# Nanobody changes at a Microcystis carrier domain

The target is a carrier domain-containing protein from Microcystis, and the sequence used may cover only one domain. The binder is a 122-residue nanobody.

Target sequence: MTPQDPYRIKLNDLIREGISDPAIVLTADLHLEEDLGIDSLDKWELLARIEKEFNISLGWESLQKVDTVRSLYDIVSDALNNL

Starting nanobody: QVQLVESGGGVVQAGGSLRLSCAASGSIGPDMFMAWYRQAPGNVRRLVAAINIAEGATNYEDSVRGRFTISRDNAENTVSLQMNSLKPEDTAIYYCNVREYDGRRGPFDKSWGQGTQVTVSS

Folding the sequences together gives this model.
């Protein structure tokens, strides 16, 4: 476990809650909708769960930027760095 | 477990309007979304509109933006979809769904009701 990246472990846990198949290996290049079946409401729910978990504000506009697991990592990392 | 009952579907001419309702049995808390999905024959079920119950914020599929309005009845466990300027391509079975996001662990709930048919004739 890397202490400087604890948000990724928790973030992956939240992403897995949106996936019906627990056997999927989560990697940064996967597309949330096409690869994981996470549609736009699932993404909105995921962002809301992330906001509550990390006590941050991402805003509805972030929904348009979220496509891959990496893009979600980047958005959350940016929000945590601007606290 | 929340049970959902959709109503308000029917047959309408192009350009017409319909109002769909979704009644939820059970407790609805502030950390929830309510949503409408639709499924045309031979297609997958797709999101139409959603509302965040706590904040009243809404999200719409691009093809319905400006024509459809999702709203919550402030006194009831109901959500409505006002559909104006209906087009033949809006023909589908419409389903409502309720999601909770208040930090409970587990898969997102994707339970569905029976749906209500909307048919728009040209």
């Amino acid at each position: 476990m890397t202490p400087q990246d604890p948000y990724r472990i928790k973030l992956n846990d939240l992403i897995r809650e949106g996936i019906s198949d627990p056997a999927i290996v989560l990697t940064a290049d996967l597309h949330l909708e096409e690869d994981l079946g996470i549609d736009s409401l699932d993404k909105w729910e995921l962002l809301a769960r992330i906001e509550k978990e990390f006590n941050i504000s991402l805003g509805w506009e972030s929904l348009q930027k979220v496509d891959t697991v990496r893009s979600l990592y980047d958005i959350v990392s940016d929000a945590l760095n601007n606290l | 477990q929340v049970q959902l009952v959709e109503s308000g579907g029917g047959v309408v001419q192009a350009g017409g309007s319909l109002r769909l309702s979704c009644a939820a049995s059970g407790s609805i808390g502030p950390d929830m979304f309510m949503a409408w999905y639709r499924q045309a024959p031979g297609n997958v079920r797709r999101l139409v509109a959603a509302i965040n119950i706590a904040e009243g914020a809404t999200n719409y599929e691009d093809s319905v933006r400006g024509r459809f309005t999702i709203s919550r009845d402030n006194a009831e466990n109901t959500v409505s979809l006002q559909m104006n300027s209906l087009k033949p391509e809006d023909t589908a079975i419409y389903y409502c769904n309720v999601r909770e996001y208040d930090g409970r662990r587990g898969p997102f709930d994707k339970s569905w009701g029976q749906g209500t048919q909307v048919t728009v004739s040209s």

The target site is mostly helical, with an acidic group (Glu17, Asp39, Asp42, Glu45), hydrophobic side chains (Leu41, Trp44, Ala48, Trp60) and the basic Arg49 and Lys52. Numbering is sequential along each chain, not by an antibody scheme. All structures and effects here are computed, and none has been confirmed by experiment.

Each mutant is built from and compared with the working design, the best so far, which is initially the starting nanobody.

## 1. F33Q+F108M

With these changes in CDR1 and CDR3, predicted affinity is far lower. Binder Phe33 lies against target Leu41, Trp44, Glu45 and Ala48, while Phe108 covers Gly18, Asp42, Glu45, Leu46 and Arg49. The mutant cannot be placed reliably. Trading two broad rings for flexible chains probably costs packing, but their shares cannot be separated.

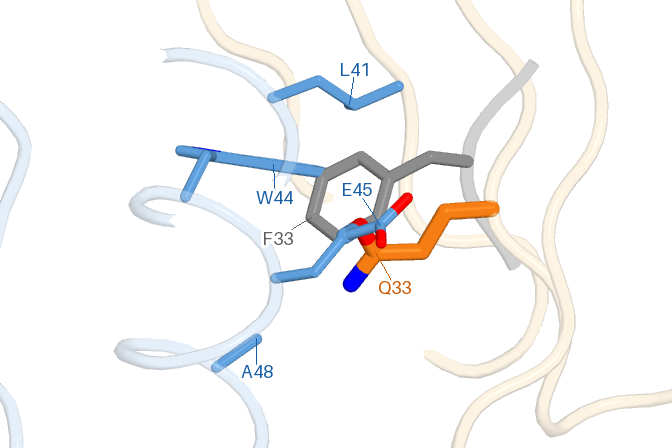
F33Q near Leu41, Trp44, Glu45 and Ala48, with the old side chain gray, the new one orange and target residues blue. Here and below, any dashes link polar atoms that lie close in one sampled model; the text follows the consensus of the predictions, so the two can differ.

## 2. N59S+F108H

This mutant is expected to be a weaker binder. Asn59 in CDR2 touches target Trp44 and Trp60, and serine has less reach. Histidine keeps a ring at binder position 108, though a smaller, more polar one. Either change could reduce contact, and the binding geometry is too uncertain to tell.

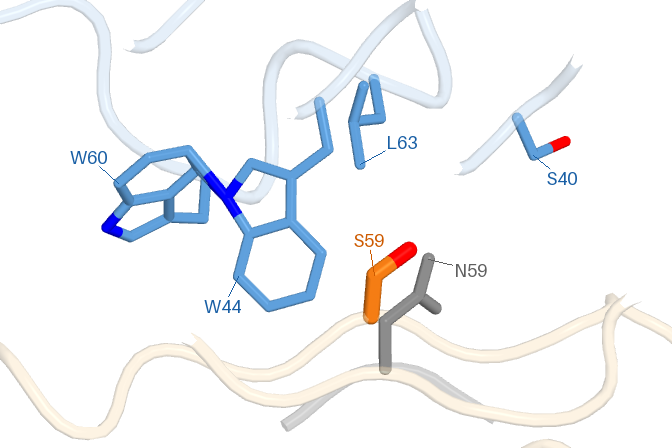
N59S beside target Ser40, Trp44, Trp60 and Leu63.

## 3. A50I

The predicted effect of this CDR2 change is negative. The methyl group of Ala50 rests against target Trp44, and with isoleucine no dependable complex emerges. Although both residues are hydrophobic, the space probably has little room for a branched chain.

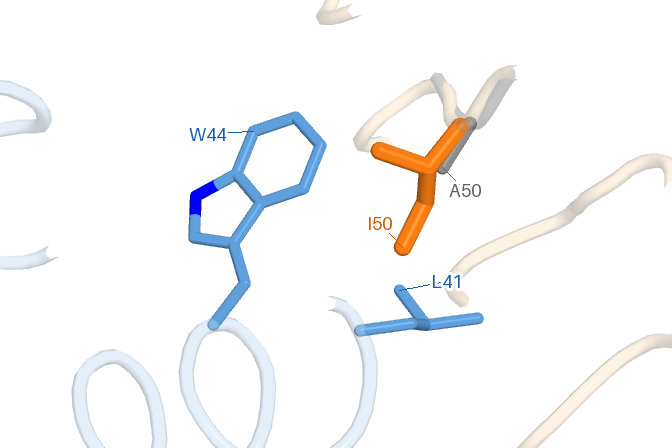
A50I overlaid on the earlier pose, beside target Leu41 and Trp44.

## 4. R99N

Predicted affinity falls with this CDR3 change. Arg99 lies along target Leu41 and forms salt bridges with Asp42 and Glu45. Asparagine is short and neutral, so it cannot offset those acidic charges, which may be why the mutant finds no clear placement.

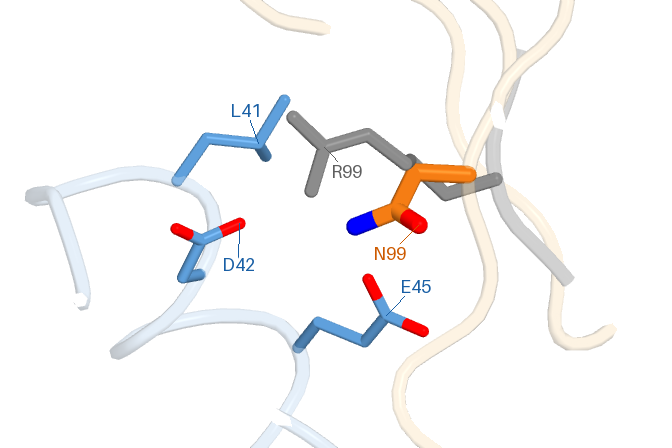
R99N overlaid on the earlier pose, near target Leu41, Asp42 and Glu45.

## 5. R99Q

This mutant, too, is expected to be a weaker binder, and its orientation is uncertain. Glutamine is one carbon longer than asparagine but still cannot form salt bridges with target Asp42 and Glu45. A polar amide appears to be a poor substitute for the charged arginine.

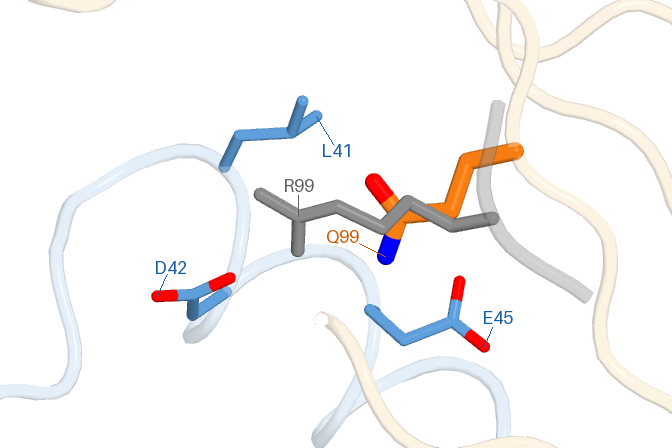
R99Q with target Leu41, Asp42 and Glu45.

## 6. G106N+P107R

These neighboring CDR3 changes give a far higher predicted affinity, and the mutant becomes the working design. Gly106 only grazes target Glu17 and Arg49, and Pro107 only grazes Glu17. Asn106 now rests against Arg49 and makes hydrogen bonds to it involving the backbone of each residue. Arg107 meets Glu17 and forms a salt bridge with it.

The binder also shifts, bringing its Leu47 against target Asp39, Ala50 against Leu41 and Phe108 against Ala48. The gain plausibly comes from anchoring a loosely engaged stretch of loop with complementary polar groups, but neither change can be credited alone.

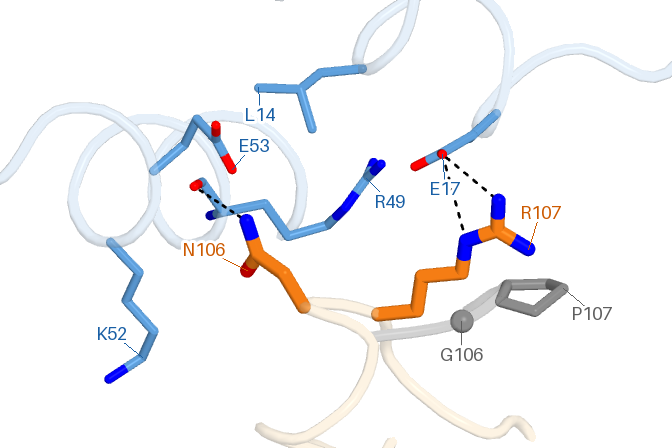
G106N+P107R near target Glu17, Arg49, Lys52 and Glu53, with the old binder overlaid on the new pose.

## 7. M32Y

Predicted affinity is essentially unchanged, and the change is not kept. Neither methionine nor tyrosine at this CDR1 position makes lasting contact with the target, so the added ring seems to have nothing to engage.

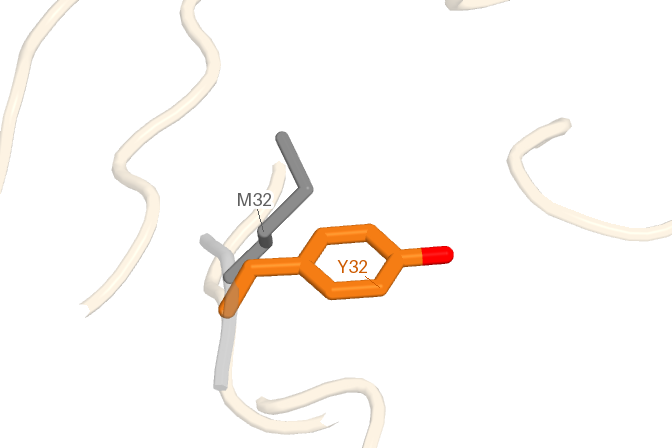
M32Y, with no target residue close enough to be drawn.

## 8. A50P+R107G

The predicted effect is strongly negative. Binder position 50 moves from target Leu41 to Trp44, and glycine at 107 gives up the Glu17 salt bridge. The binder repositions: its Arg99 loses Glu45 and gains Asp39, and Tyr101 leaves Lys52. New contacts from binder Ala35 to Leu41 and Asn59 to Trp60 do not compensate. The lost charge pair is a plausible cause, as is proline's strain on the backbone.

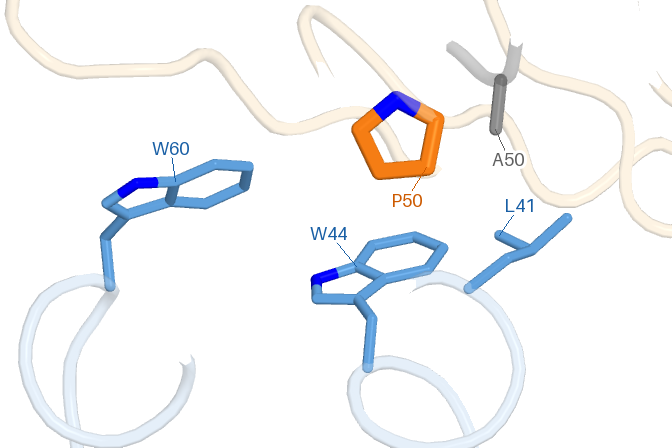
A50P beside target Leu41, Trp44 and Trp60.

## 9. F33Y

Adding this single hydroxyl in CDR1 lowers predicted affinity. Tyr33 keeps the contacts that Phe33 makes with target Leu41 and Trp44, and adds Glu45. Elsewhere, binder Asn52 loses Trp44 and Arg107 no longer lies as closely against Glu17. The hydroxyl may disturb a snug, largely nonpolar fit, so an added contact need not be a benefit.

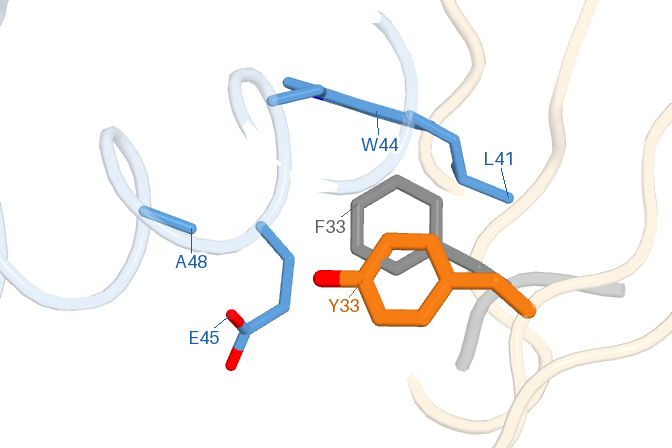
F33Y among target Leu41, Trp44, Glu45 and Ala48.

## 10. A57P+R99N

This mutant is expected to be a much weaker binder. Ala57 in CDR2 sits against target Trp44, which proline scarcely reaches. Asn99 still touches Leu41, but hydrogen bonds replace the salt bridges to Asp42 and Glu45.

The binder shifts, losing the contacts of its Leu47, Ala50 and Asn52 with Asp39, Leu41 and Trp44, respectively. Its gains, including a salt bridge from binder Lys110 to Asp39, fall short. R99N is already unfavorable alone, so the missing charge probably contributes, while the proline's share is unknown.

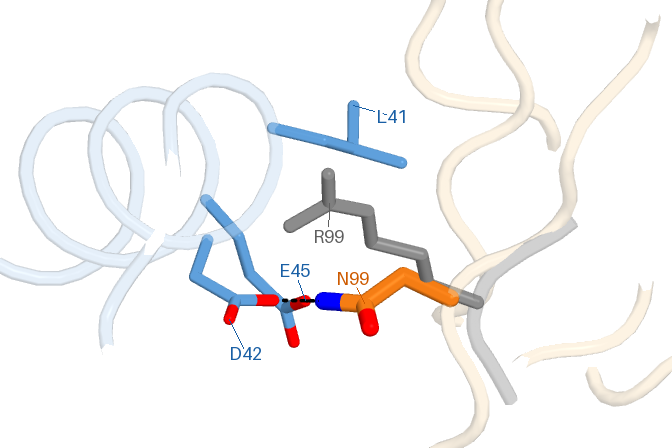
R99N near target Leu41, Asp42 and Glu45, with the old binder overlaid on the new pose.

## 11. A50M+N97F

Predicted affinity drops sharply. Binder Ala50 contacts target Leu41, and Asn97 in CDR3 just brushes the same residue. With both enlarged, the model settles on no credible arrangement. Crowding around Leu41 is a reasonable inference and fits the A50I result, though either change could be responsible.

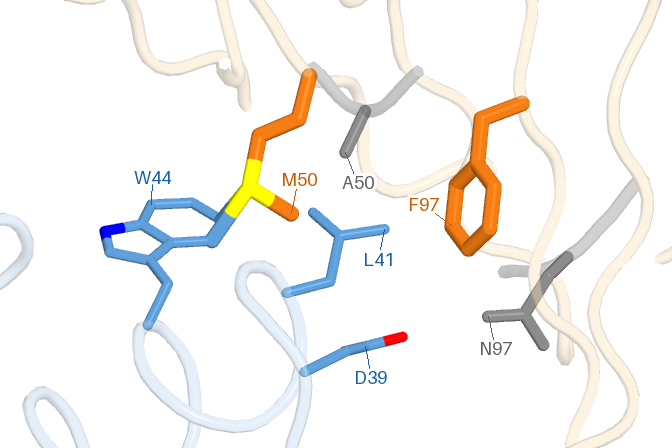
A50M+N97F around target Asp39, Leu41 and Trp44.

## 12. R99W

The predicted effect is negative and large. Tryptophan could in principle cover target Leu41, but it puts a bulky, neutral ring where arginine pairs with Asp42 and Glu45. The mutant has no well-defined position, and like the amide mutants it points to a need for positive charge.

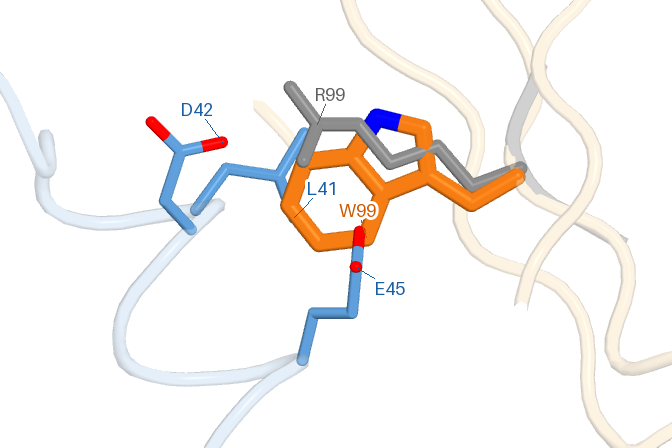
R99W overlaid on the earlier pose, next to target Leu41, Asp42 and Glu45.

## 13. N52M

This CDR2 mutant is expected to be a stronger binder and becomes the working design. Asn52 touches only target Trp44, whereas Met52 reaches both Trp44 and Trp60. A longer, flexible, nonpolar chain probably suits the two indole rings better than a short amide does.

Other contacts adjust. Binder Asn106 gains target Lys52 as Tyr101 recedes from it, and Ala50 leaves Leu41. Arg107 now lies against Arg49 instead of Glu17, while keeping its salt bridge to Glu17.

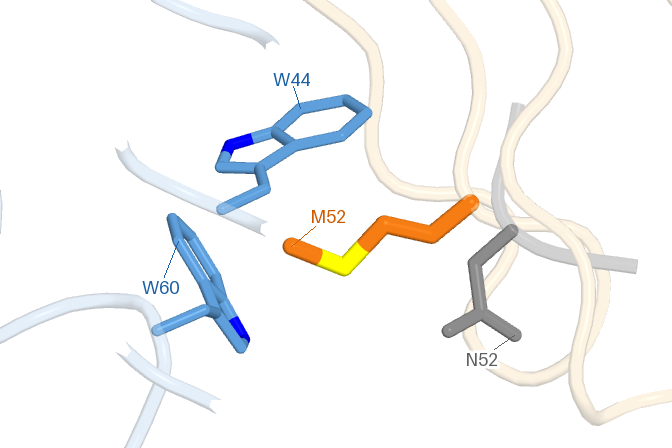
N52M beside target Trp44 and Trp60.

## 14. N59F+R99K

Predicted affinity is much lower. In the working design, binder Asn59 touches target Trp44 and hydrogen bonds to Ser40, a bond the phenylalanine side chain cannot make. Lysine keeps the charge at position 99 but lacks arginine's broad guanidinium group, which can span Asp42 and Glu45. The resulting complex is poorly defined, and the pair does not show whether lysine alone would be tolerated.

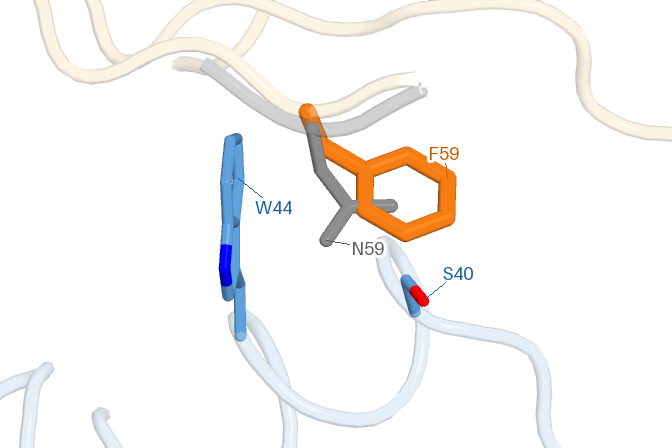
N59F overlaid on the earlier pose, near target Ser40 and Trp44.

## 15. R107Y+F108L

These CDR3 changes have a strongly negative predicted effect. Tyrosine removes the like-charge pairing of binder Arg107 with target Arg49, but also its salt bridge to Glu17. Leucine offers less flat surface than Phe108, which rests on Glu45, Ala48 and Arg49. No trustworthy placement results, and either loss might explain it.

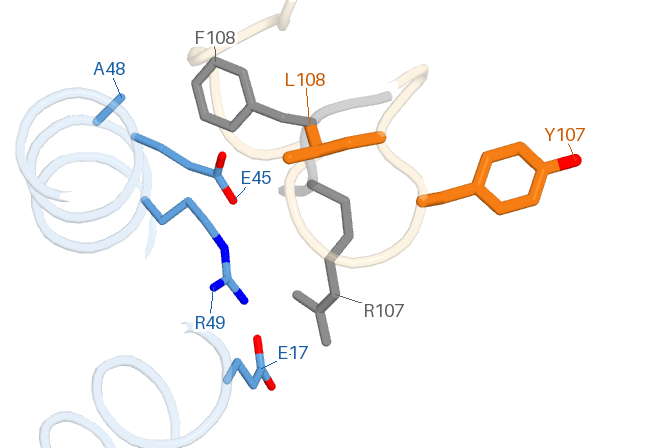
R107Y+F108L overlaid on the earlier pose, near target Glu17, Glu45, Ala48 and Arg49.

## 16. M32Y+Y101W

This mutant is expected to be a weaker binder. Binder position 32 again stays clear of the target. In CDR3, Tyr101 only skims target Lys52, while Trp101 lies against both Arg49 and Lys52. Binder Phe33 gains Glu45 and Ala50 gains Leu41, but Asn106 loses its hydrogen bond to the Arg49 backbone and its packing against Arg49 and Lys52. Since M32Y alone is neutral in an earlier design, the likelier cause is the larger ring displacing Asn106.

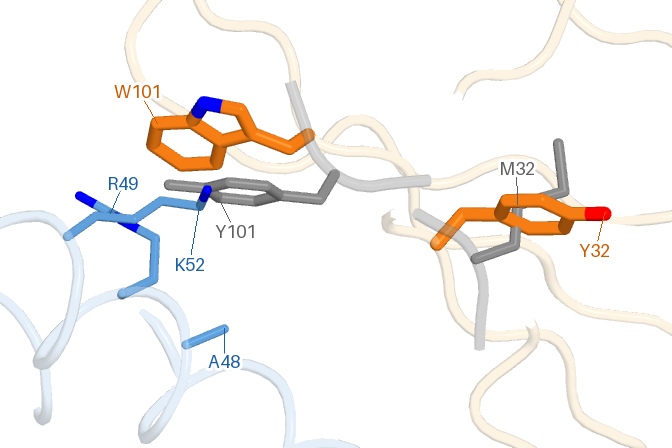
M32Y+Y101W with target Ala48, Arg49 and Lys52.

## The resulting design and what the target favors

The best design is mutant 13, which carries N52M+G106N+P107R. Its predicted affinity is far higher than that of the starting nanobody, and its interface is modelled with confidence.

Final nanobody: QVQLVESGGGVVQAGGSLRLSCAASGSIGPDMFMAWYRQAPGNVRRLVAAIMIAEGATNYEDSVRGRFTISRDNAENTVSLQMNSLKPEDTAIYYCNVREYDGRRNRFDKSWGQGTQVTVSS

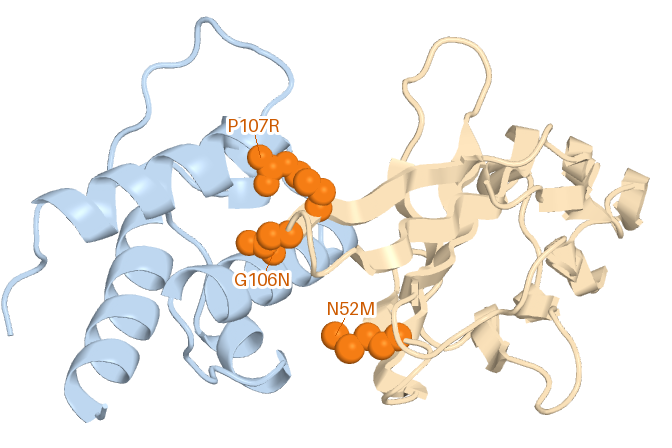
The final complex, with the target pale blue, the binder pale orange and side chains that differ from the start as orange spheres.

The predictions favor close, nonpolar cover for target Leu41, Trp44 and Trp60. On the binder, that means phenylalanine at 33, a small residue such as alanine at 50 and methionine at 52. Around this patch, binder Tyr37, Glu55 and Asn59 hydrogen bond to target Asp39, Trp60 and Ser40, respectively, and Leu47 covers Asp39 through Leu41. Of these four, only Asn59 is varied, and never alone.

In CDR3, the predictions favor arginine at 99 facing target Asp42 and Glu45, and the combination of Asn106 at Arg49 with Arg107 at Glu17. Binder Phe108 also appears worth keeping over Glu45, Ala48 and Arg49, although all its replacements come with a second change.

The predictions disfavor neutral residues at binder position 99, added bulk at 50, a hydroxyl on the ring at 33 and, probably, a larger ring at 101. Extra contacts appear to offer little when they displace existing hydrogen bonds or salt bridges.